# Substitutions in a nanobody against a PLAT domain-containing protein

The target was a PLAT domain-containing protein from Streptosporangium, possibly a single domain of it.

Target sequence: MLVGTLCTAFAGGVDAVKGARSLFGRPAPGSEASVTEPVAANATPWNPCQVMRGSARLQAGKSLVAAVRQPYDKKARYHFELIEVGGDGTWTVALPLDPGDPAAGGRTYKITLLDADSRWVAHVIDAAGGGSETSWKARATPPRSSSLISFSILRSLGTGNC

Starting nanobody: QVQLQESGGGLVQAGGSLRLSCAASRSILDFLSMNWYRQPPGMQRELVATIKINGGTKYADSVKGRFTISRDRARNTVYLQMNSLKPEDTGVYYCNANDNGDYDNDDYDYWGQGTQVTVSS

Structure prediction before any mutation:
Amino acid sequence: MLVGTLCTAFAGGVDAVKGARSLFGRPAPGSEASVTEPVAANATPWNPCQVMRGSARLQAGKSLVAAVRQPYDKKARYHFELIEVGGDGTWTVALPLDPGDPAAGGRTYKITLLDADSRWVAHVIDAAGGGSETSWKARATPPRSSSLISFSILRSLGTGNC
Amino acid sequence: QVQLQESGGGLVQAGGSLRLSCAASRSILDFLSMNWYRQPPGMQRELVATIKINGGTKYADSVKGRFTISRDRARNTVYLQMNSLKPEDTGVYYCNANDNGDYDNDDYDYWGQGTQVTVSS
């Protein structure tokens, strides 16, 4: 009774915080991601085909997706790239920034890492060209996806190939 | 420098299967693509299958549906599962890595020594 009252009066049962976090099921941590390469990702221009690396921990049923967009072009679609996260939580992706278009040099791109429903992503990829592809384009982000990281970069001059 | 070592070749009857392996001396995710080529007797080397750094795959029309390229990122190894083999699949199979991670330079390739595949009728 008094212990229960003190636990009630004490937000979250401070003395049992460790067990209380487990009992309250501190909401299953949302998906998390970080970028480790390029270092200081927005400090230097990105290549027309930019390799990006990082780590992630995803909620069950979620996939990691990179979204690339020129934010000042009202007609621009997102380019989405499905990212394979390894068993150690690391990932690597090559992001195309209009790599065949030399006029894209100097443009700003917004890069967003999203968690997206894995079944939805698999369906979209199959509809867009079969399971051998890892990318698609669309005007909207996947439904019920969450932005994990978002930043802008400057696209370098020249062209490249992914 | 990068070393690629193929294994798993051999003699097999038509309709049979083989699995080729290519072990890389460094991370296979350092390369934009990993590829299998083959050189049939008396012919030029031809691309058979590709796995791109992002995981997408491509195949020559002659092997679609029969061959599967895959990878084990933890072991830095790429595989070619070859099913329903035909005599025309006979040749030396080469592993190839396309290294374009440094965009201030030209693309270049790394090659293994090759492994012989012989499909008898």

The target's site combined strand residues, including Cys49, Arg53, Glu81 and Thr90 through Ala94, with loop residues such as Glu84, Ser132 and Asn161. All structures and binding outcomes here were predicted computationally, not measured. Numbering runs sequentially along each chain rather than by an antibody scheme, and residues belong to the nanobody unless assigned to the target.

## Aspartate 30 to glutamate, isoleucine 53 to serine

Asp30, in the first binding loop (CDR1), formed a salt bridge with target Arg53, while Ile53 in CDR2 rested against target Thr92. Predicted binding was far weaker than at the start. No reliable complex emerged; the longer acid may have misaligned the bridge, or serine offered too little nonpolar surface.

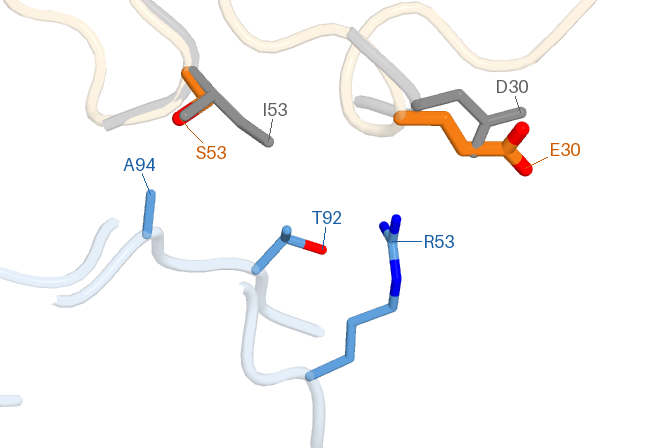
Aspartate 30 to glutamate and isoleucine 53 to serine, with old side chains gray, new ones orange and target Arg53, Thr92 and Ala94 blue. Here and below, any dashes link polar atoms that lie close in one sampled model; the description keeps to bonds found in a majority of the models.

## Asparagine 54 to aspartate, threonine 57 to alanine

In CDR2, Asn54 lay against target Val93 and hydrogen-bonded to target Glu81 and the Ala94 backbone. Thr57 shared a backbone hydrogen bond with target Ser132. Predicted binding fell sharply, leaving the mutant's placement uncertain. Aspartate, unable to donate a side-chain hydrogen bond, may have repelled target Glu81.

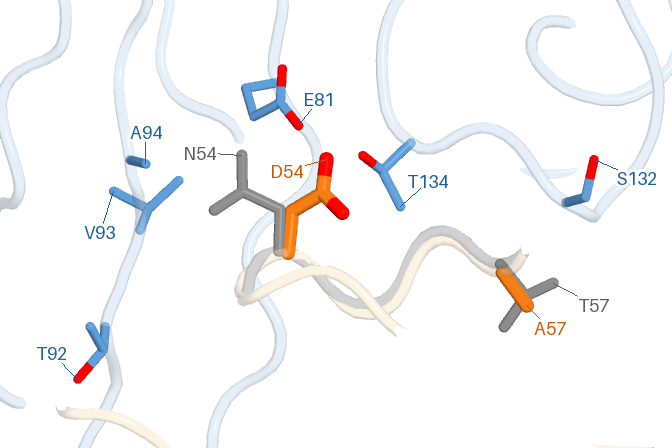
Asparagine 54 to aspartate and threonine 57 to alanine, with target Glu81, Ala94 and Ser132.

## Leucine 29 to aspartate, asparagine 54 to valine

Leu29 in CDR1 leaned on target Thr92 and bonded through its backbone to target Arg53; Asn54 engaged target Glu81. Much weaker binding was predicted. The new contacts were unresolved, but charge at a packing position or loss of the amide could be responsible.

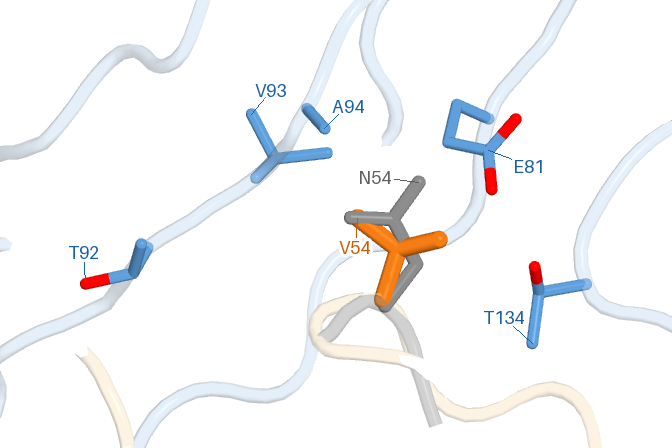
Asparagine 54 to valine, with target Glu81, Val93 and Ala94.

## Leucine 32 to proline, aspartate 109 to asparagine

Leu32 in CDR1 grazed target Val51, Ala94 and Asn161, while Asp109 in CDR3 had no lasting contact. This mutant was predicted to bind far more weakly. It docked differently, with Pro32 against target Cys49 and Val51, perhaps because proline constrained the loop.

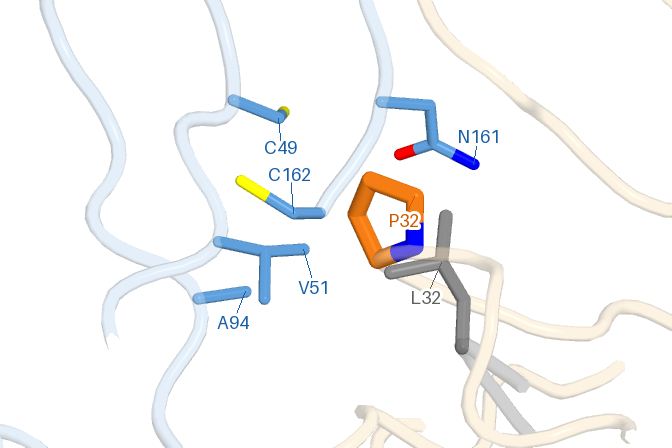
Leucine 32 to proline, with target Cys49 and Val51.

## Isoleucine 53 to methionine, tyrosine 103 to tryptophan

Ile53 touched target Thr92. Tyr103 in CDR3 lay against target Asn47 and Cys49, hydrogen-bonding to the latter's backbone. Modelled binding weakened greatly, and no dependable arrangement was found. Flexible methionine or bulky tryptophan may have fitted poorly.

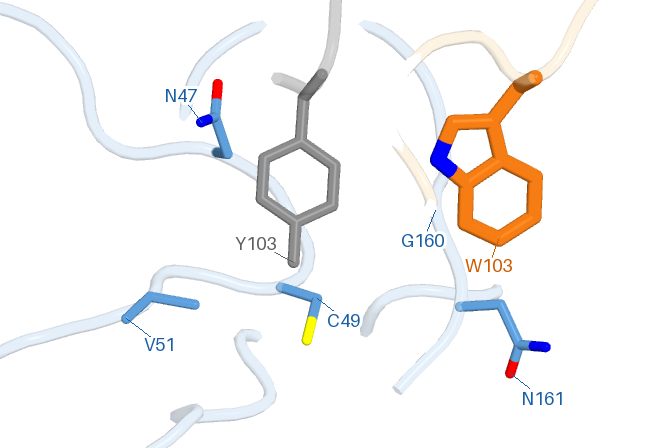
Tyrosine 103 to tryptophan, with target Asn47 and Cys49.

## Lysine 52 to arginine, isoleucine 53 to methionine

Lys52 in CDR2 lacked a steady partner, whereas Ile53 met target Thr92. Predicted binding was again much weaker, with no settled complex. Methionine, shared with the previous mutant, was a plausible cause but was never tested alone.

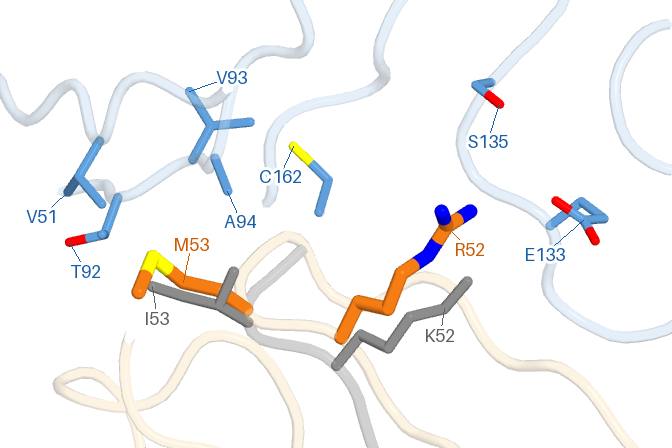
Lysine 52 to arginine and isoleucine 53 to methionine, with target Thr92 and Glu133.

## Asparagine 54 to leucine, glycine 56 to asparagine

Asn54 bonded to target Glu81 and Ala94, while nearby Gly56 brushed target Ser132 and Thr134. The pair greatly weakened predicted binding. The interface was undefined, possibly because leucine, like aspartate and valine, could not reproduce the amide's hydrogen bonds.

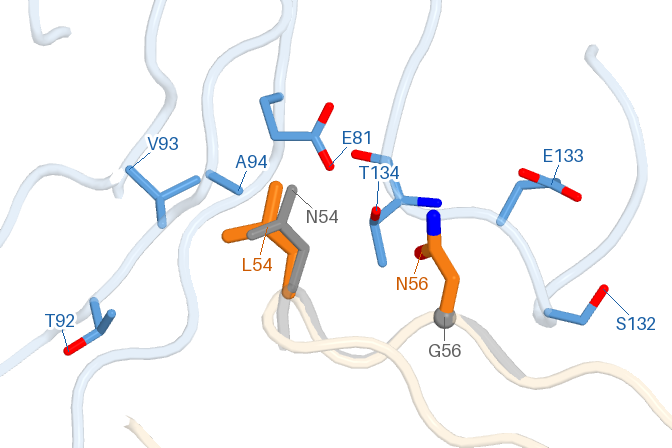
Asparagine 54 to leucine and glycine 56 to asparagine, with target Glu81, Ser132 and Thr134.

## Leucine 29 to isoleucine, glycine 55 to serine

Leu29 sat against target Thr92, and Gly55 in CDR2 skimmed target Thr134. Computed binding was far weaker, and the nanobody could not be placed reliably. Leucine's exact shape or glycine's backbone freedom may have mattered.

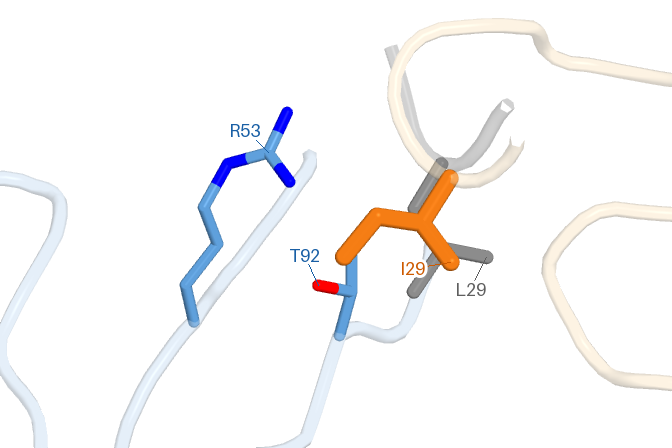
Leucine 29 to isoleucine, with target Arg53 and Thr92.

## Leucine 29 to methionine, leucine 32 to proline

Leu29 contacted target Arg53 and Thr92, while Leu32 only grazed the site. Predicted binding dropped steeply. No trustworthy contacts emerged, although altered packing or a proline-distorted CDR1 would fit the result.

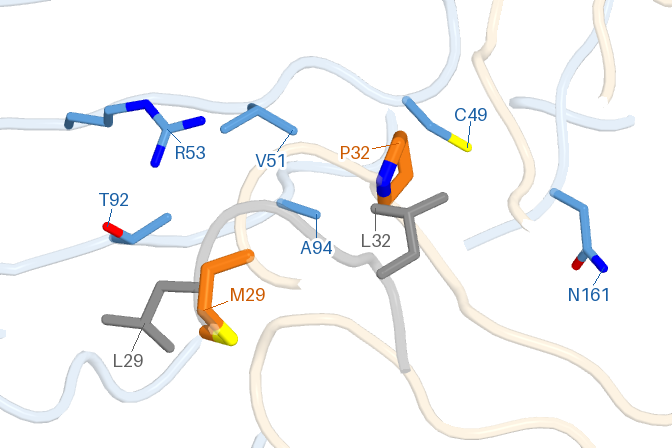
Leucine 29 to methionine and leucine 32 to proline, with target Val51, Arg53 and Thr92.

## Serine 33 to arginine, tyrosine 103 to asparagine

Ser33 in CDR1 made no consistent contact, while Tyr103 engaged target Asn47 and Cys49. Predicted binding was stronger, making this the best design so far. Arg33 hydrogen-bonded to the backbone of target Asn161, and Asn103 lightly touched target Thr159 and Gly160. Arginine's reach may have outweighed the lost aromatic packing, though neither substitution was isolated. Both were carried forward.

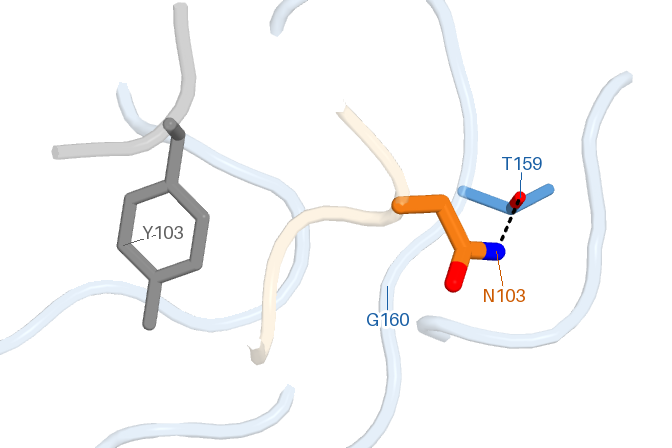
Tyrosine 103 to asparagine, with target Thr159 and Gly160.

## Leucine 29 to phenylalanine, asparagine 103 to aspartate

Leu29 still rested on target Thr92, and Asn103 brushed target Thr159 and Gly160. Relative to the best design so far, predicted binding was much weaker. Docking was uncertain; the ring's bulk or the added charge may have interfered.

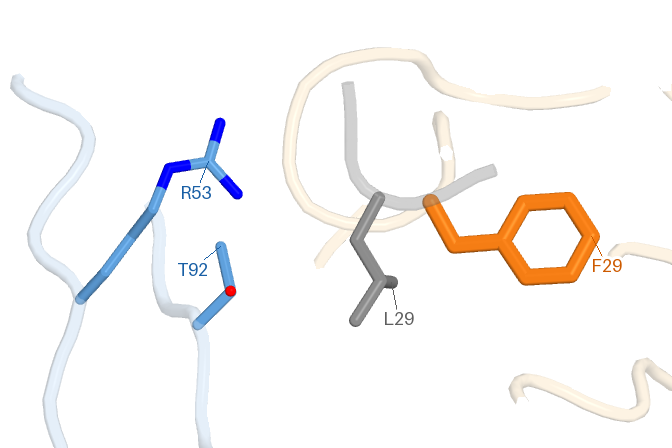
Leucine 29 to phenylalanine, with target Arg53 and Thr92.

## Leucine 29 to histidine, aspartate 102 to histidine

Leu29 met target Arg53 and Thr92, while Asp102 in CDR3 skimmed target Thr159 and Gly160. Weaker binding was predicted. His29 kept the backbone bond to target Arg53, and His102 grazed target Asn47. Packing against target Thr92 disappeared, which probably contributed.

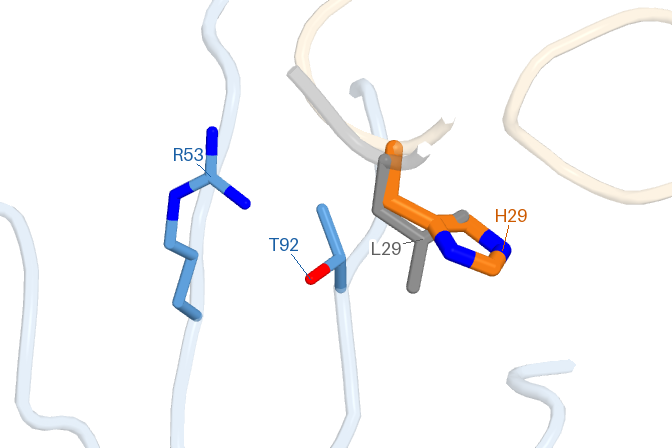
Leucine 29 to histidine, with target Arg53 and Thr92.

## Aspartate 99 to threonine, aspartate 109 to asparagine

Neither CDR3 aspartate touched the target consistently. The mutant showed stronger predicted binding and became the best design so far, carrying both substitutions forward. The new residues also lacked steady contacts, offering no direct explanation. However, the Gly101 backbone gained a hydrogen bond to target Asn161, while Arg33 lost its bond to that residue's backbone. Removing negative charge may have let CDR3 settle differently.

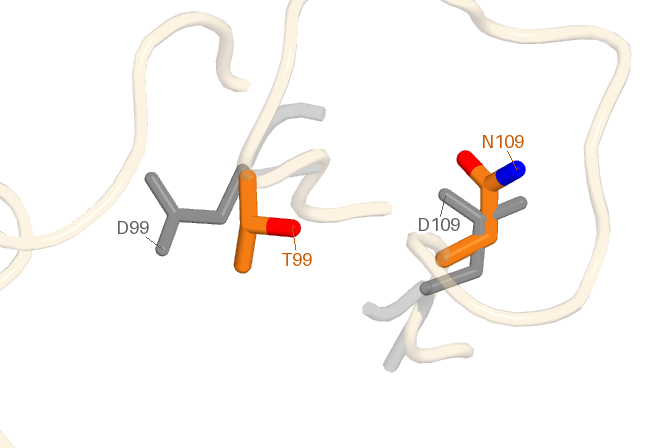
Aspartate 99 to threonine and aspartate 109 to asparagine, with no target residue close enough to show.

## Leucine 29 to valine, glycine 56 to threonine

Leu29 pressed on target Thr92, and Gly56 just reached target Ser132 and Thr134. Binding was predicted to be far weaker, with no credible complex. Valine may have been too short, or threonine too restrictive for CDR2.

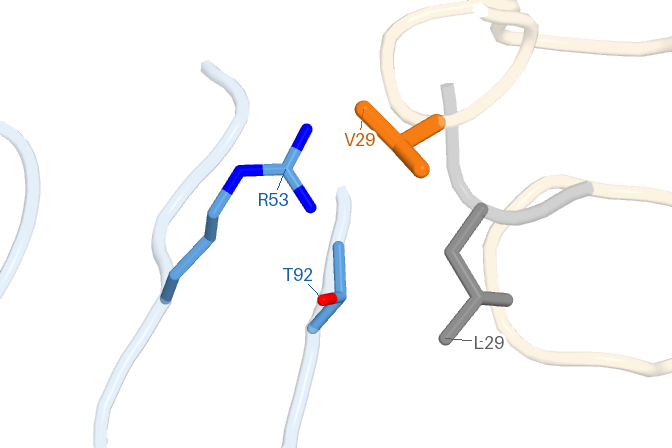
Leucine 29 to valine, with target Arg53 and Thr92.

## Aspartate 30 to glutamate, glycine 101 to serine

Asp30 paired with target Arg53, and Gly101 bonded to target Asn161. Predicted binding weakened greatly. The nanobody shifted: Glu30 scarcely reached target Arg53, Ser101 had no stable partner, and Leu29 left target Thr92. Asn54 traded target Ala94 for hydrogen bonds to target Thr134 and the Leu82 backbone. Either substitution could have upset the alignment.

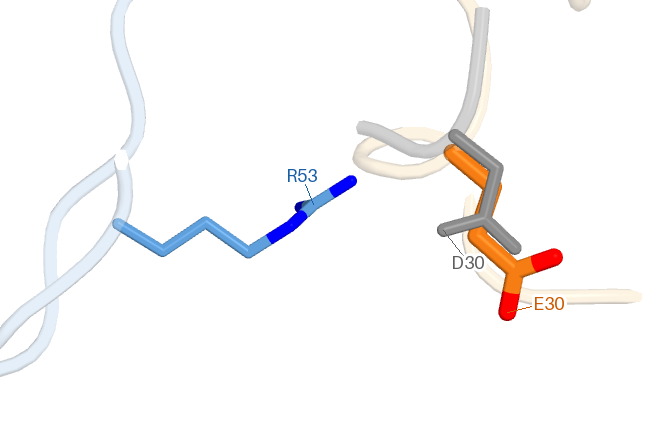
Aspartate 30 to glutamate, with target Arg53.

## Leucine 32 to phenylalanine, lysine 52 to methionine

Leu32 now lay against target Cys49, while Lys52 grazed target Cys162. Much weaker binding was computed, and the contacts could not be established. Crowding by the ring or loss of lysine's charge was a possible cause.

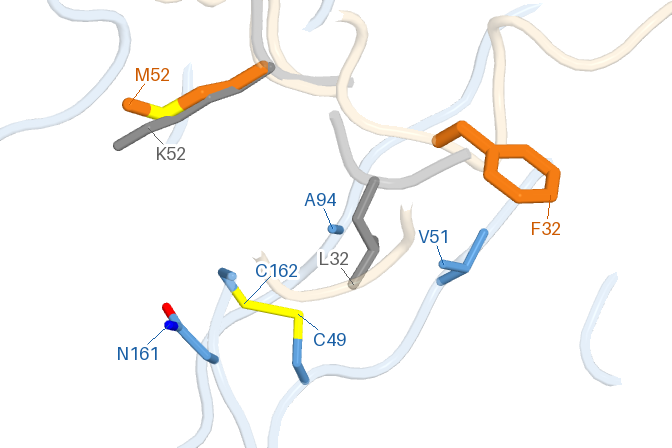
Leucine 32 to phenylalanine and lysine 52 to methionine, with target Cys49 and Cys162.

## What this target wants from a binder

The best design overall combined serine 33 to arginine, aspartate 99 to threonine, tyrosine 103 to asparagine and aspartate 109 to asparagine. Its predicted binding was far stronger than the starting nanobody's, and its interface was modelled with confidence.

Final nanobody: QVQLQESGGGLVQAGGSLRLSCAASRSILDFLRMNWYRQPPGMQRELVATIKINGGTKYADSVKGRFTISRDRARNTVYLQMNSLKPEDTGVYYCNANTNGDNDNDDYNYWGQGTQVTVSS

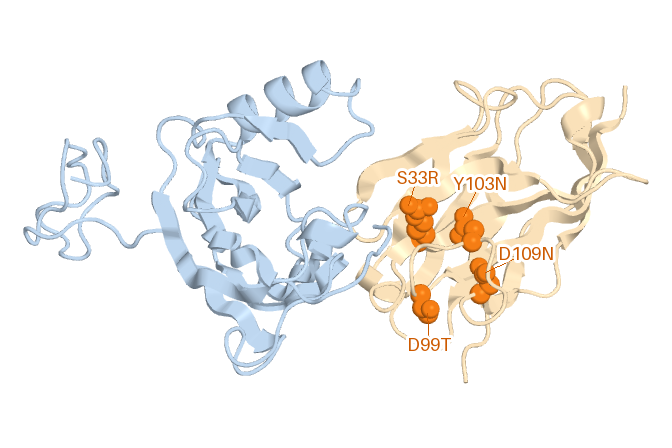
The final complex, with the target pale blue, the nanobody pale orange and substituted side chains as orange spheres.

The predictions favored branched nonpolar Leu29 and Ile53 against target Thr92, the short acid Asp30 opposite target Arg53, and the Asn54 amide between target Glu81 and Ala94. Leu32 met target Cys49, and the Thr57 backbone held target Ser132. In the framework, the unvaried Arg71 formed a salt bridge with target Glu84, while Arg73, also unvaried, hydrogen-bonded to target Glu84 and Thr90.

They also favored long, polar Arg33 together with Asn103, and neutral residues at 99 and 109; in the final design, Arg33 and Gly101 both hydrogen-bonded to target Asn161. They disfavored mutants that replaced residues 29, 30, 32 or 52 through 57, or Gly101, even conservatively. Because substitutions always came in pairs, these preferences apply most firmly to the combinations tried.